# Tuning a nanobody against a Sphingobacterium DUF4286 protein

The target is a DUF4286 family protein from Sphingobacterium.

Target sequence: MYLYNISILVESPVHDTFLHWLQSEWLPSIRHDVKFLKMLDTPHEGHTYCVQLVVNSENDIRIFRDDHLVALQQYIGTHYGEKVFLFDSTMEYLSGQ

Starting nanobody, numbered sequentially along the chain: QVQLQESGGGLVQAGGSLRVSCAASGRALSSLIVAWFRQAPGKEREFLAAMNSKGITAYGDSVRGRFTISRDYAKNSVDLQLDGLRPEDTAVYYCAATRGVLMSPDEDDFDYWGQGTQVTVSS

Predicted structure:
Amino acid sequence: MYLYNISILVESPVHDTFLHWLQSEWLPSIRHDVKFLKMLDTPHEGHTYCVQLVVNSENDIRIFRDDHLVALQQYIGTHYGEKVFLFDSTMEYLSGQ
Amino acid sequence: QVQLQESGGGLVQAGGSLRVSCAASGRALSSLIVAWFRQAPGKEREFLAAMNSKGITAYGDSVRGRFTISRDYAKNSVDLQLDGLRPEDTAVYYCAATRGVLMSPDEDDFDYWGQGTQVTVSS
Repeated sequence: MYLYNISILVESPVHDTFLHWLQSEWLPSIRHDVKFLKMLDTPHEGHTYCVQLVVNSENDIRIFRDDHLVALQQYIGTHYGEKVFLFDSTMEYLSGQ
Repeated sequence: QVQLQESGGGLVQAGGSLRVSCAASGRALSSLIVAWFRQAPGKEREFLAAMNSKGITAYGDSVRGRFTISRDYAKNSVDLQLDGLRPEDTAVYYCAATRGVLMSPDEDDFDYWGQGTQVTVSS
């Protein structure tokens, strides 16, 4: 069982416009249960949000990337350039919960 | 259209340090996401560190606190300082780069690759 995390780093000048789109268009389009979180203590200027999902296999991560993450990357690249960045990570649940 | 070249590898004793450098032709590294990977014989390629065009960094868990990624603007290079080296750090070290907005530890998300530089740590 895996946790897939996408961190979204947003510069302050574009924050309100980007967040509005994210919450009104991209997040509602996701066909998976996801958690949307704001990171409170960040080492970077601007705002950091996380989109997280729990999946049973790494193949489910690949499907999520193809179905949803590519669209997010394309939208950011077109409208925001270097003002919004993404990074992702995959974590495996360890025995003992 | 980006060619990457690593340098600075070699032989070092355990506990020692090396600095590996990644230089580019064709396009300035400052406009790219740049990452360092390594591959030991018989192992999968391992993510070490990355830096985006704004200088935001990410590190692999196995090297956090020992390796430092930095940018040298005068040389147009992205360097990885390797401190506290151990025999298990012996590997070919690769520079990789890509355009876009996703800083991923996945090697498949990087479009440009160098030839690698050998780092050998003796006990």

All structures and shifts in binding described here are computed, not measured.

## 1. Positions 52, 104 and 105

Changing N to W at position 52, S to E at 104 and P to H at 105 is predicted to impair binding. In the starting nanobody, our first incumbent, CDR2's N52 rests on target F85, while in CDR3, S104 hydrogen bonds to target D88 and P105 grazes it. The variant has no reliable pose. Glutamate beside D88 could be repelled, though any of the changes might be responsible.

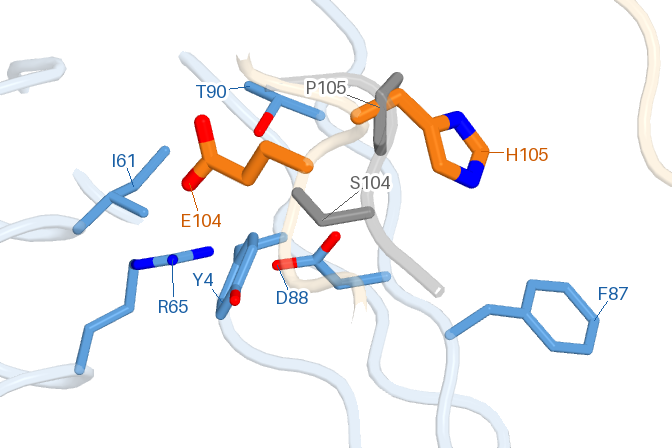
S104E and P105H overlaid on the earlier pose near target R65, F87 and D88, with old side chains gray, new ones orange and target residues blue. Only one of the repeated predictions is pictured each time, with dashes for its possible hydrogen bonds; some don't hold up in repeat predictions, and the text doesn't count them.

## 2. Position 56

With I to S at position 56, the nanobody is predicted to bind more weakly. I56, in CDR2, lies against target L9 and H44. Serine is small and polar, so it probably cannot cover that patch, and the design finds no convincing placement.

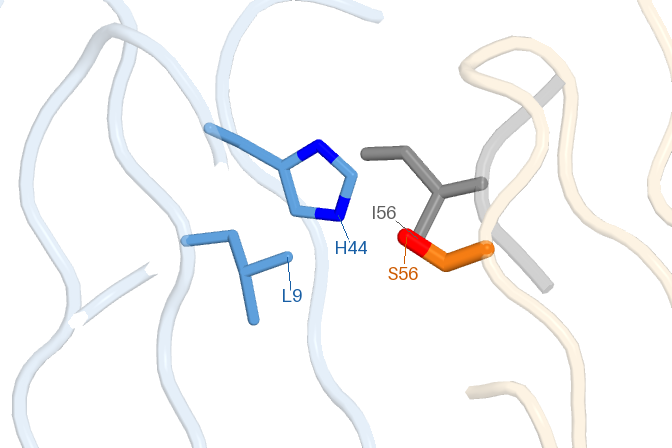
I56S beside target L9 and H44.

## 3. Positions 101, 102 and 103

V to L at position 101, L to Y at 102 and M to F at 103 are together expected to hurt. These CDR3 residues follow a target strand: V101 contacts target Q73, I76 and L86, L102 contacts Q73 and L86 through D88, and M103 contacts F87. The backbones of 101 and 103 also hydrogen bond to target L86. Larger side chains may disturb this pairing, though the variant's pose is too uncertain to tell.

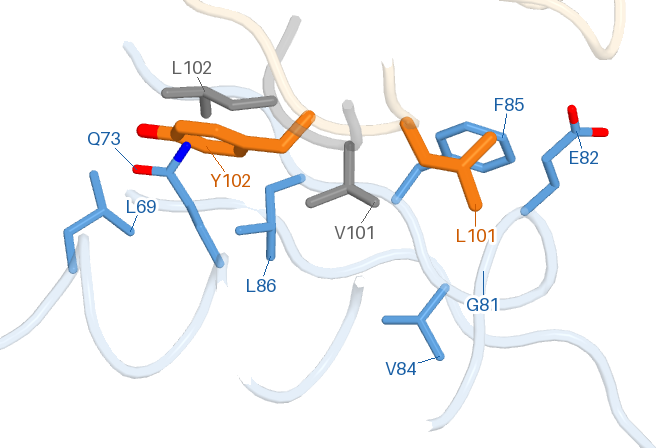
L102Y and V101L on the earlier pose, near target L69, Q73, F85 and L86.

## 4. Position 56

I to V at position 56 is inferior by the score and leaves no dependable pose. Valine keeps isoleucine's branched, nonpolar character but is one carbon shorter. As serine also falls short, reaching target L9 and H44 may take size as well as hydrophobicity.

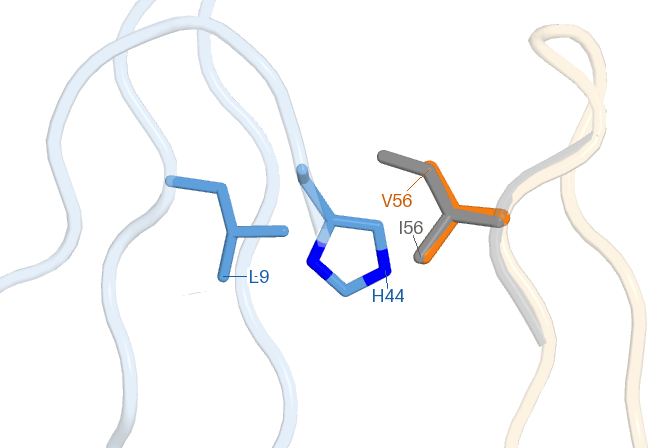
I56V superimposed on the earlier pose, with target L9 and H44.

## 5. Positions 52, 102 and 103

The combination of N to M at position 52, L to T at 102 and M to W at 103 is predicted to diminish binding. Its placement is unresolved. Threonine offers less nonpolar surface than leucine toward target L86 and F87, and rigid tryptophan may fit F87 less easily than flexible methionine. Position 52's contact with target F85 could also suffer.

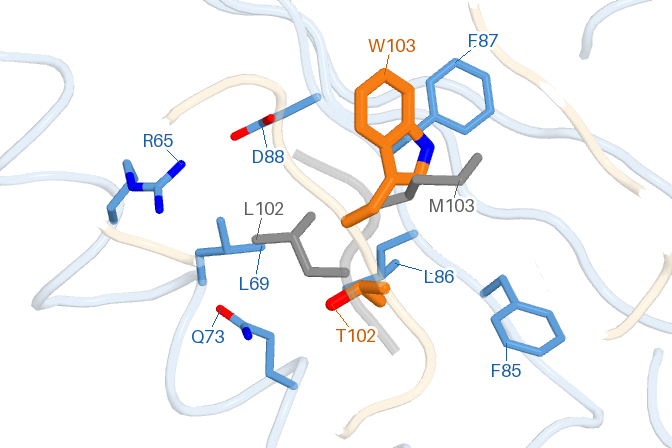
L102T and M103W laid onto the earlier pose, near target Q73, L86, F87 and D88.

## 6. Positions 34, 53 and 99

V to T at position 34, S to T at 53 and R to P at 99 give a design predicted to bind more weakly, with no trustworthy pose. Of the original residues, only CDR2's S53 has a steady contact, a hydrogen bond to target E82. V34 in CDR1 and R99 in CDR3 could matter indirectly, since a new polar group or a proline can alter loop shape.

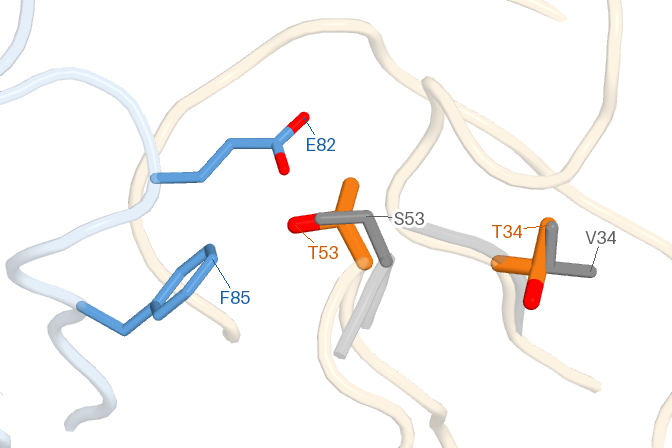
S53T and V34T on the earlier pose, with target E82 and F85.

## 7. Position 54

Changing K to N at position 54 is expected to hurt. This CDR2 lysine does two jobs, forming a salt bridge with target E11 and leaning on target F85. Short, neutral asparagine has neither the charge nor the reach, which plausibly explains why no clear pose emerges.

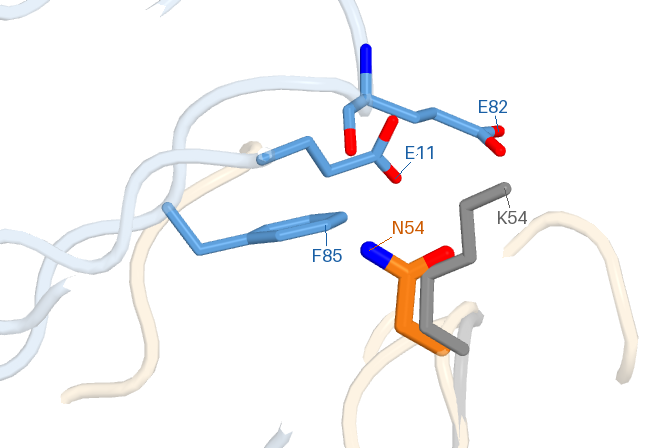
K54N overlaid on the earlier pose near target E11, E82 and F85.

## 8. Positions 54, 104 and 109

K to A at position 54, S to N at 104 and D to E at 109 are predicted to impair binding. Alanine cannot form lysine's salt bridge with target E11. The other changes lengthen the side chains that hydrogen bond to target D88 and pair with target R65, respectively. The pose is uncertain, but given design 7, losing the lysine may be enough.

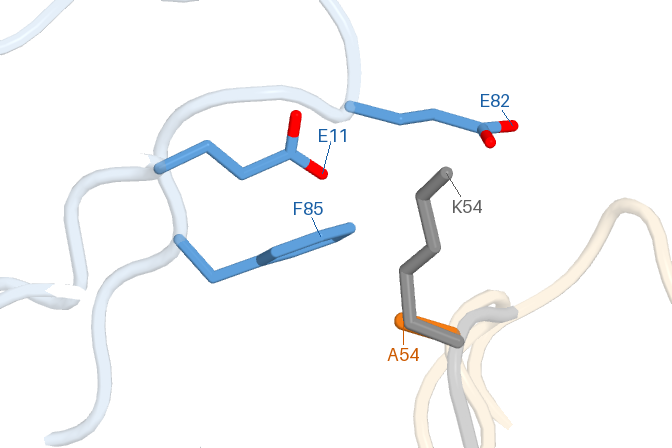
K54A on the earlier pose, beside target E11, E82 and F85.

## 9. Positions 56, 102 and 103

A design with I to Y at position 56, L to N at 102 and M to F at 103 is inferior by the score. It brings aromatic rings to the sites facing target L9 and F87, and a polar amide to leucine's place along the strand. Any of these could account for the unsettled pose. The starting nanobody remains the incumbent.

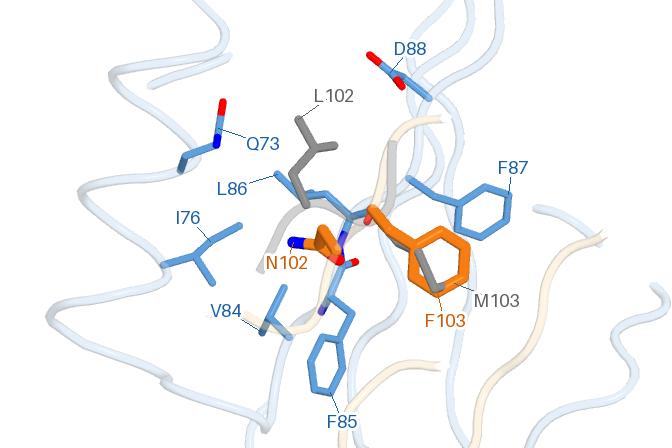
L102N and M103F superimposed on the earlier pose, near target Q73, L86, F87 and D88.

## 10. Position 53

S to T at position 53 is predicted to improve binding, making this the new incumbent. Where serine hydrogen bonds to target E82, threonine only brushes E82 and F85, so the contacts do not explain the gain. The result does suggest that design 6 suffers from its changes at 34 or 99.

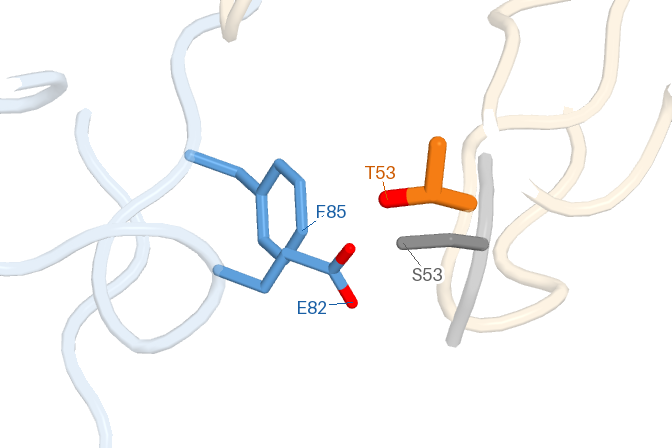
S53T beside target E82 and F85.

## 11. Positions 101, 105 and 109

V to I at position 101, P to D at 105 and D to S at 109 are predicted to boost binding, and all three carry forward. I101 keeps valine's contacts and extends to target E82 and F85. D105 touches target S89 and makes a backbone hydrogen bond with target D88, perhaps because aspartate has the backbone NH that proline lacks.

The charges are rearranged too. D105 sits near the like-charged target D88, while S109 sheds a similar repulsion along with its salt bridge to target R65. The nanobody's D106 takes over that bridge, and its T53 now hydrogen bonds to target E82.

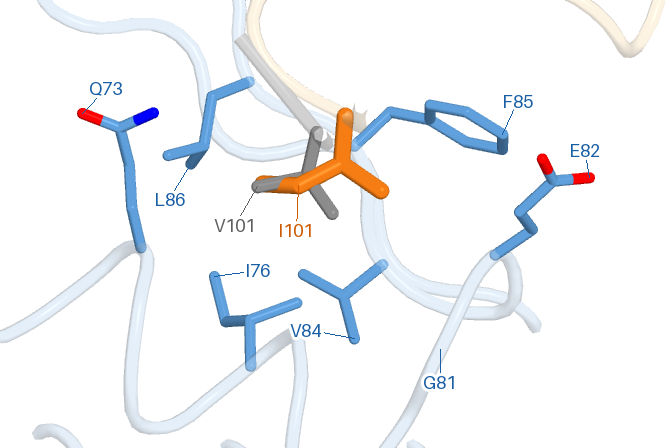
V101I among target Q73, I76, E82, F85 and L86.

## 12. Position 101

Reverting I to V at position 101 is predicted to diminish binding, so isoleucine stays. Valine still meets target Q73, I76 and L86 but no longer reaches E82 or F85. The nanobody's D105 also loses its backbone bond with target D88. Isoleucine's extra carbon thus appears to fill space and help seat the rest of the loop.

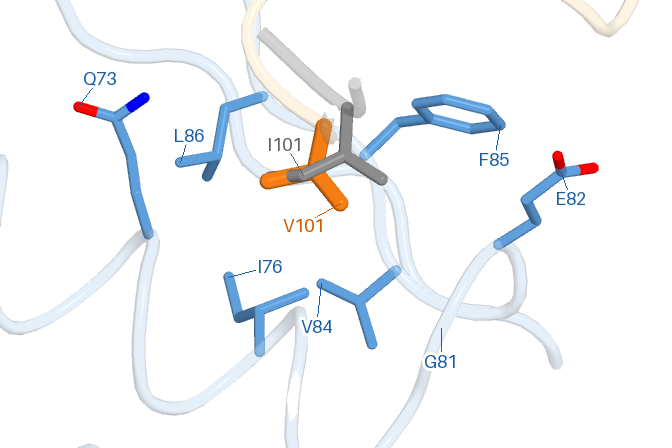
I101V among target Q73, I76, E82, F85 and L86.

## 13. Positions 31, 106 and 109

S to T at position 31, D to N at 106 and S to A at 109 leave predicted binding about the same, and the incumbent stands. Neither position 31, in CDR1, nor 109 contacts the target steadily before or after. N106 trades the salt bridge with target R65 for a glancing touch, suggesting that this bridge is dispensable.

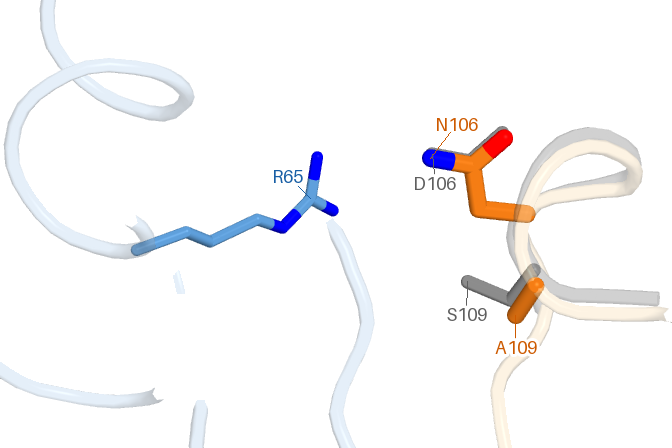
D106N and S109A with target R65.

## 14. Positions 106, 107 and 110

With D to N at position 106, E to P at 107 and F to Y at 110, the design is predicted to bind far more tightly and becomes the incumbent. N106 again just skims target R65, and positions 107 and 110 have no steady target contact before or after.

The gains appear elsewhere. The nanobody's framework residue F47 now lies against target F87, while its K54 and D105 hydrogen bond to the backbones of target E82 and T90, respectively. Proline may stiffen CDR3 in a useful shape, and removing two negative charges may suit an acidic target. N106 also features in the neutral design 13, which points toward 107 or 110, but neither is tested alone.

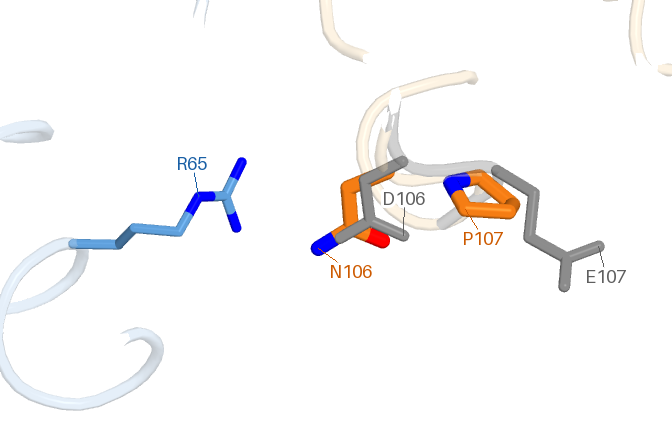
D106N and E107P with target R65.

## 15. Positions 101, 103 and 104

I to V at position 101, M to F at 103 and S to H at 104 are expected to hurt badly. In the incumbent, M103 rests on target F87 and bonds through its backbone to target L86 and D88, while S104 hydrogen bonds to D88. The variant has no credible pose. Valine alone preserves one in design 12, so the two bulky rings may be disrupting the strand pairing.

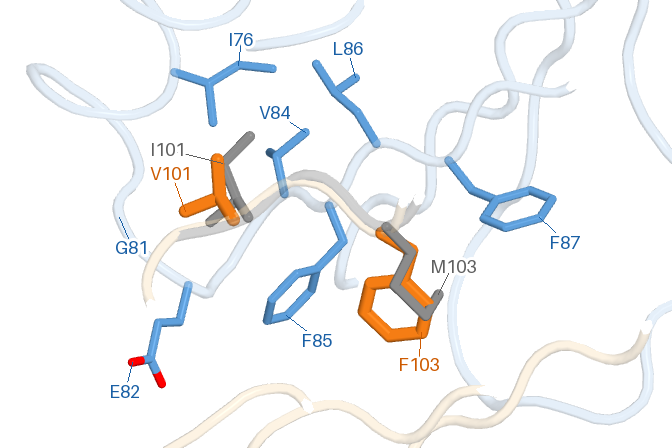
I101V and M103F near target I76, F85, L86 and F87.

## 16. Positions 56, 101 and 105

Changing I to F at position 56, I to V at 101 and D to P at 105 is predicted to impair binding. F56 reaches target L9, H44 and F87, whereas the incumbent's I56 touches only L9. However, V101 again lets go of target E82 and F85, and P105 gives up the bonds to target D88 and T90 and the contact with S89.

The nanobody's F47 and A58 also leave target F87, and its K54 loses the bond to target E82's backbone. These losses seem to outweigh anything phenylalanine adds.

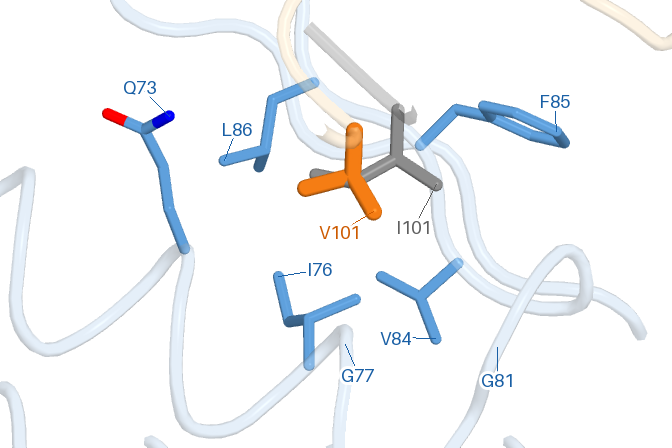
I101V near target Q73, I76, F85 and L86.

## 17. Positions 56, 102 and 105

I to L at position 56, L to I at 102 and D to K at 105 make a design far inferior by the score, with no well-defined pose. The first two changes only move a branch point, which could still spoil the fit against target L9 or along L86 to D88. Lysine might seem a natural partner for target D88, but it cannot accept a hydrogen bond as aspartate's side chain can, possibly costing the link to target T90. The three effects cannot be separated.

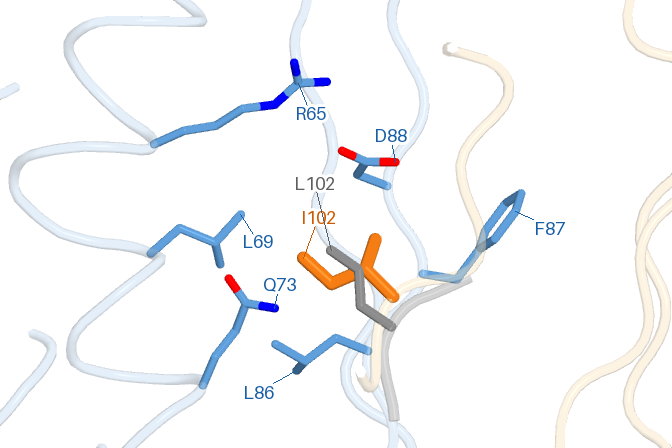
L102I near target Q73, L86, F87 and D88.

## What this target wants

Design 14 is the best overall, predicted to bind far more tightly than the start and with a confidently modelled interface. It carries T53, I101, D105, N106, P107, S109 and Y110.

Final sequence: QVQLQESGGGLVQAGGSLRVSCAASGRALSSLIVAWFRQAPGKEREFLAAMNTKGITAYGDSVRGRFTISRDYAKNSVDLQLDGLRPEDTAVYYCAATRGILMSDNPDSYDYWGQGTQVTVSS

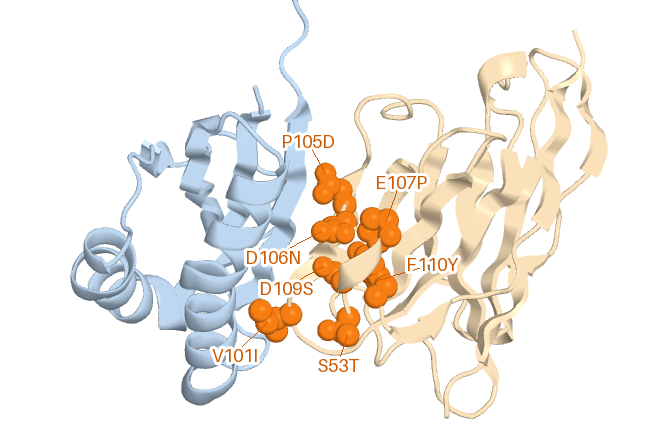
The final complex, with the target pale blue, the nanobody pale orange and side chains that differ from the start as orange spheres.

The predictions favor a CDR3 that runs along the target strand from F85 to T90, anchored by backbone hydrogen bonds from nanobody positions 101, 103 and 105. Isoleucine beats valine at 101, where it spans target Q73, I76, E82, F85 and L86. The best designs keep nonpolar L102 and M103, a small S104 to hydrogen bond with target D88, and D105, which reaches target T90. Further along, they favor N106, P107 and Y110 as a set. A salt bridge to target R65 looks optional, and the final nanobody's S109 offers a hydrogen bond instead.

In CDR2, the predictions favor threonine at 53 near target E82, a long, positive lysine at 54 for target E11 and F85, and a sizeable hydrophobic residue such as isoleucine at 56 for target L9. The nanobody's N52 rests on target F85, and its F47 and A58 help cover target F87.

The clearest things to avoid are shrinking 56 or 101 and removing the lysine at 54. Aromatic rings at 103 and replacements at 52, 102 or 104 also appear only in designs predicted to bind more weakly, though always alongside other changes.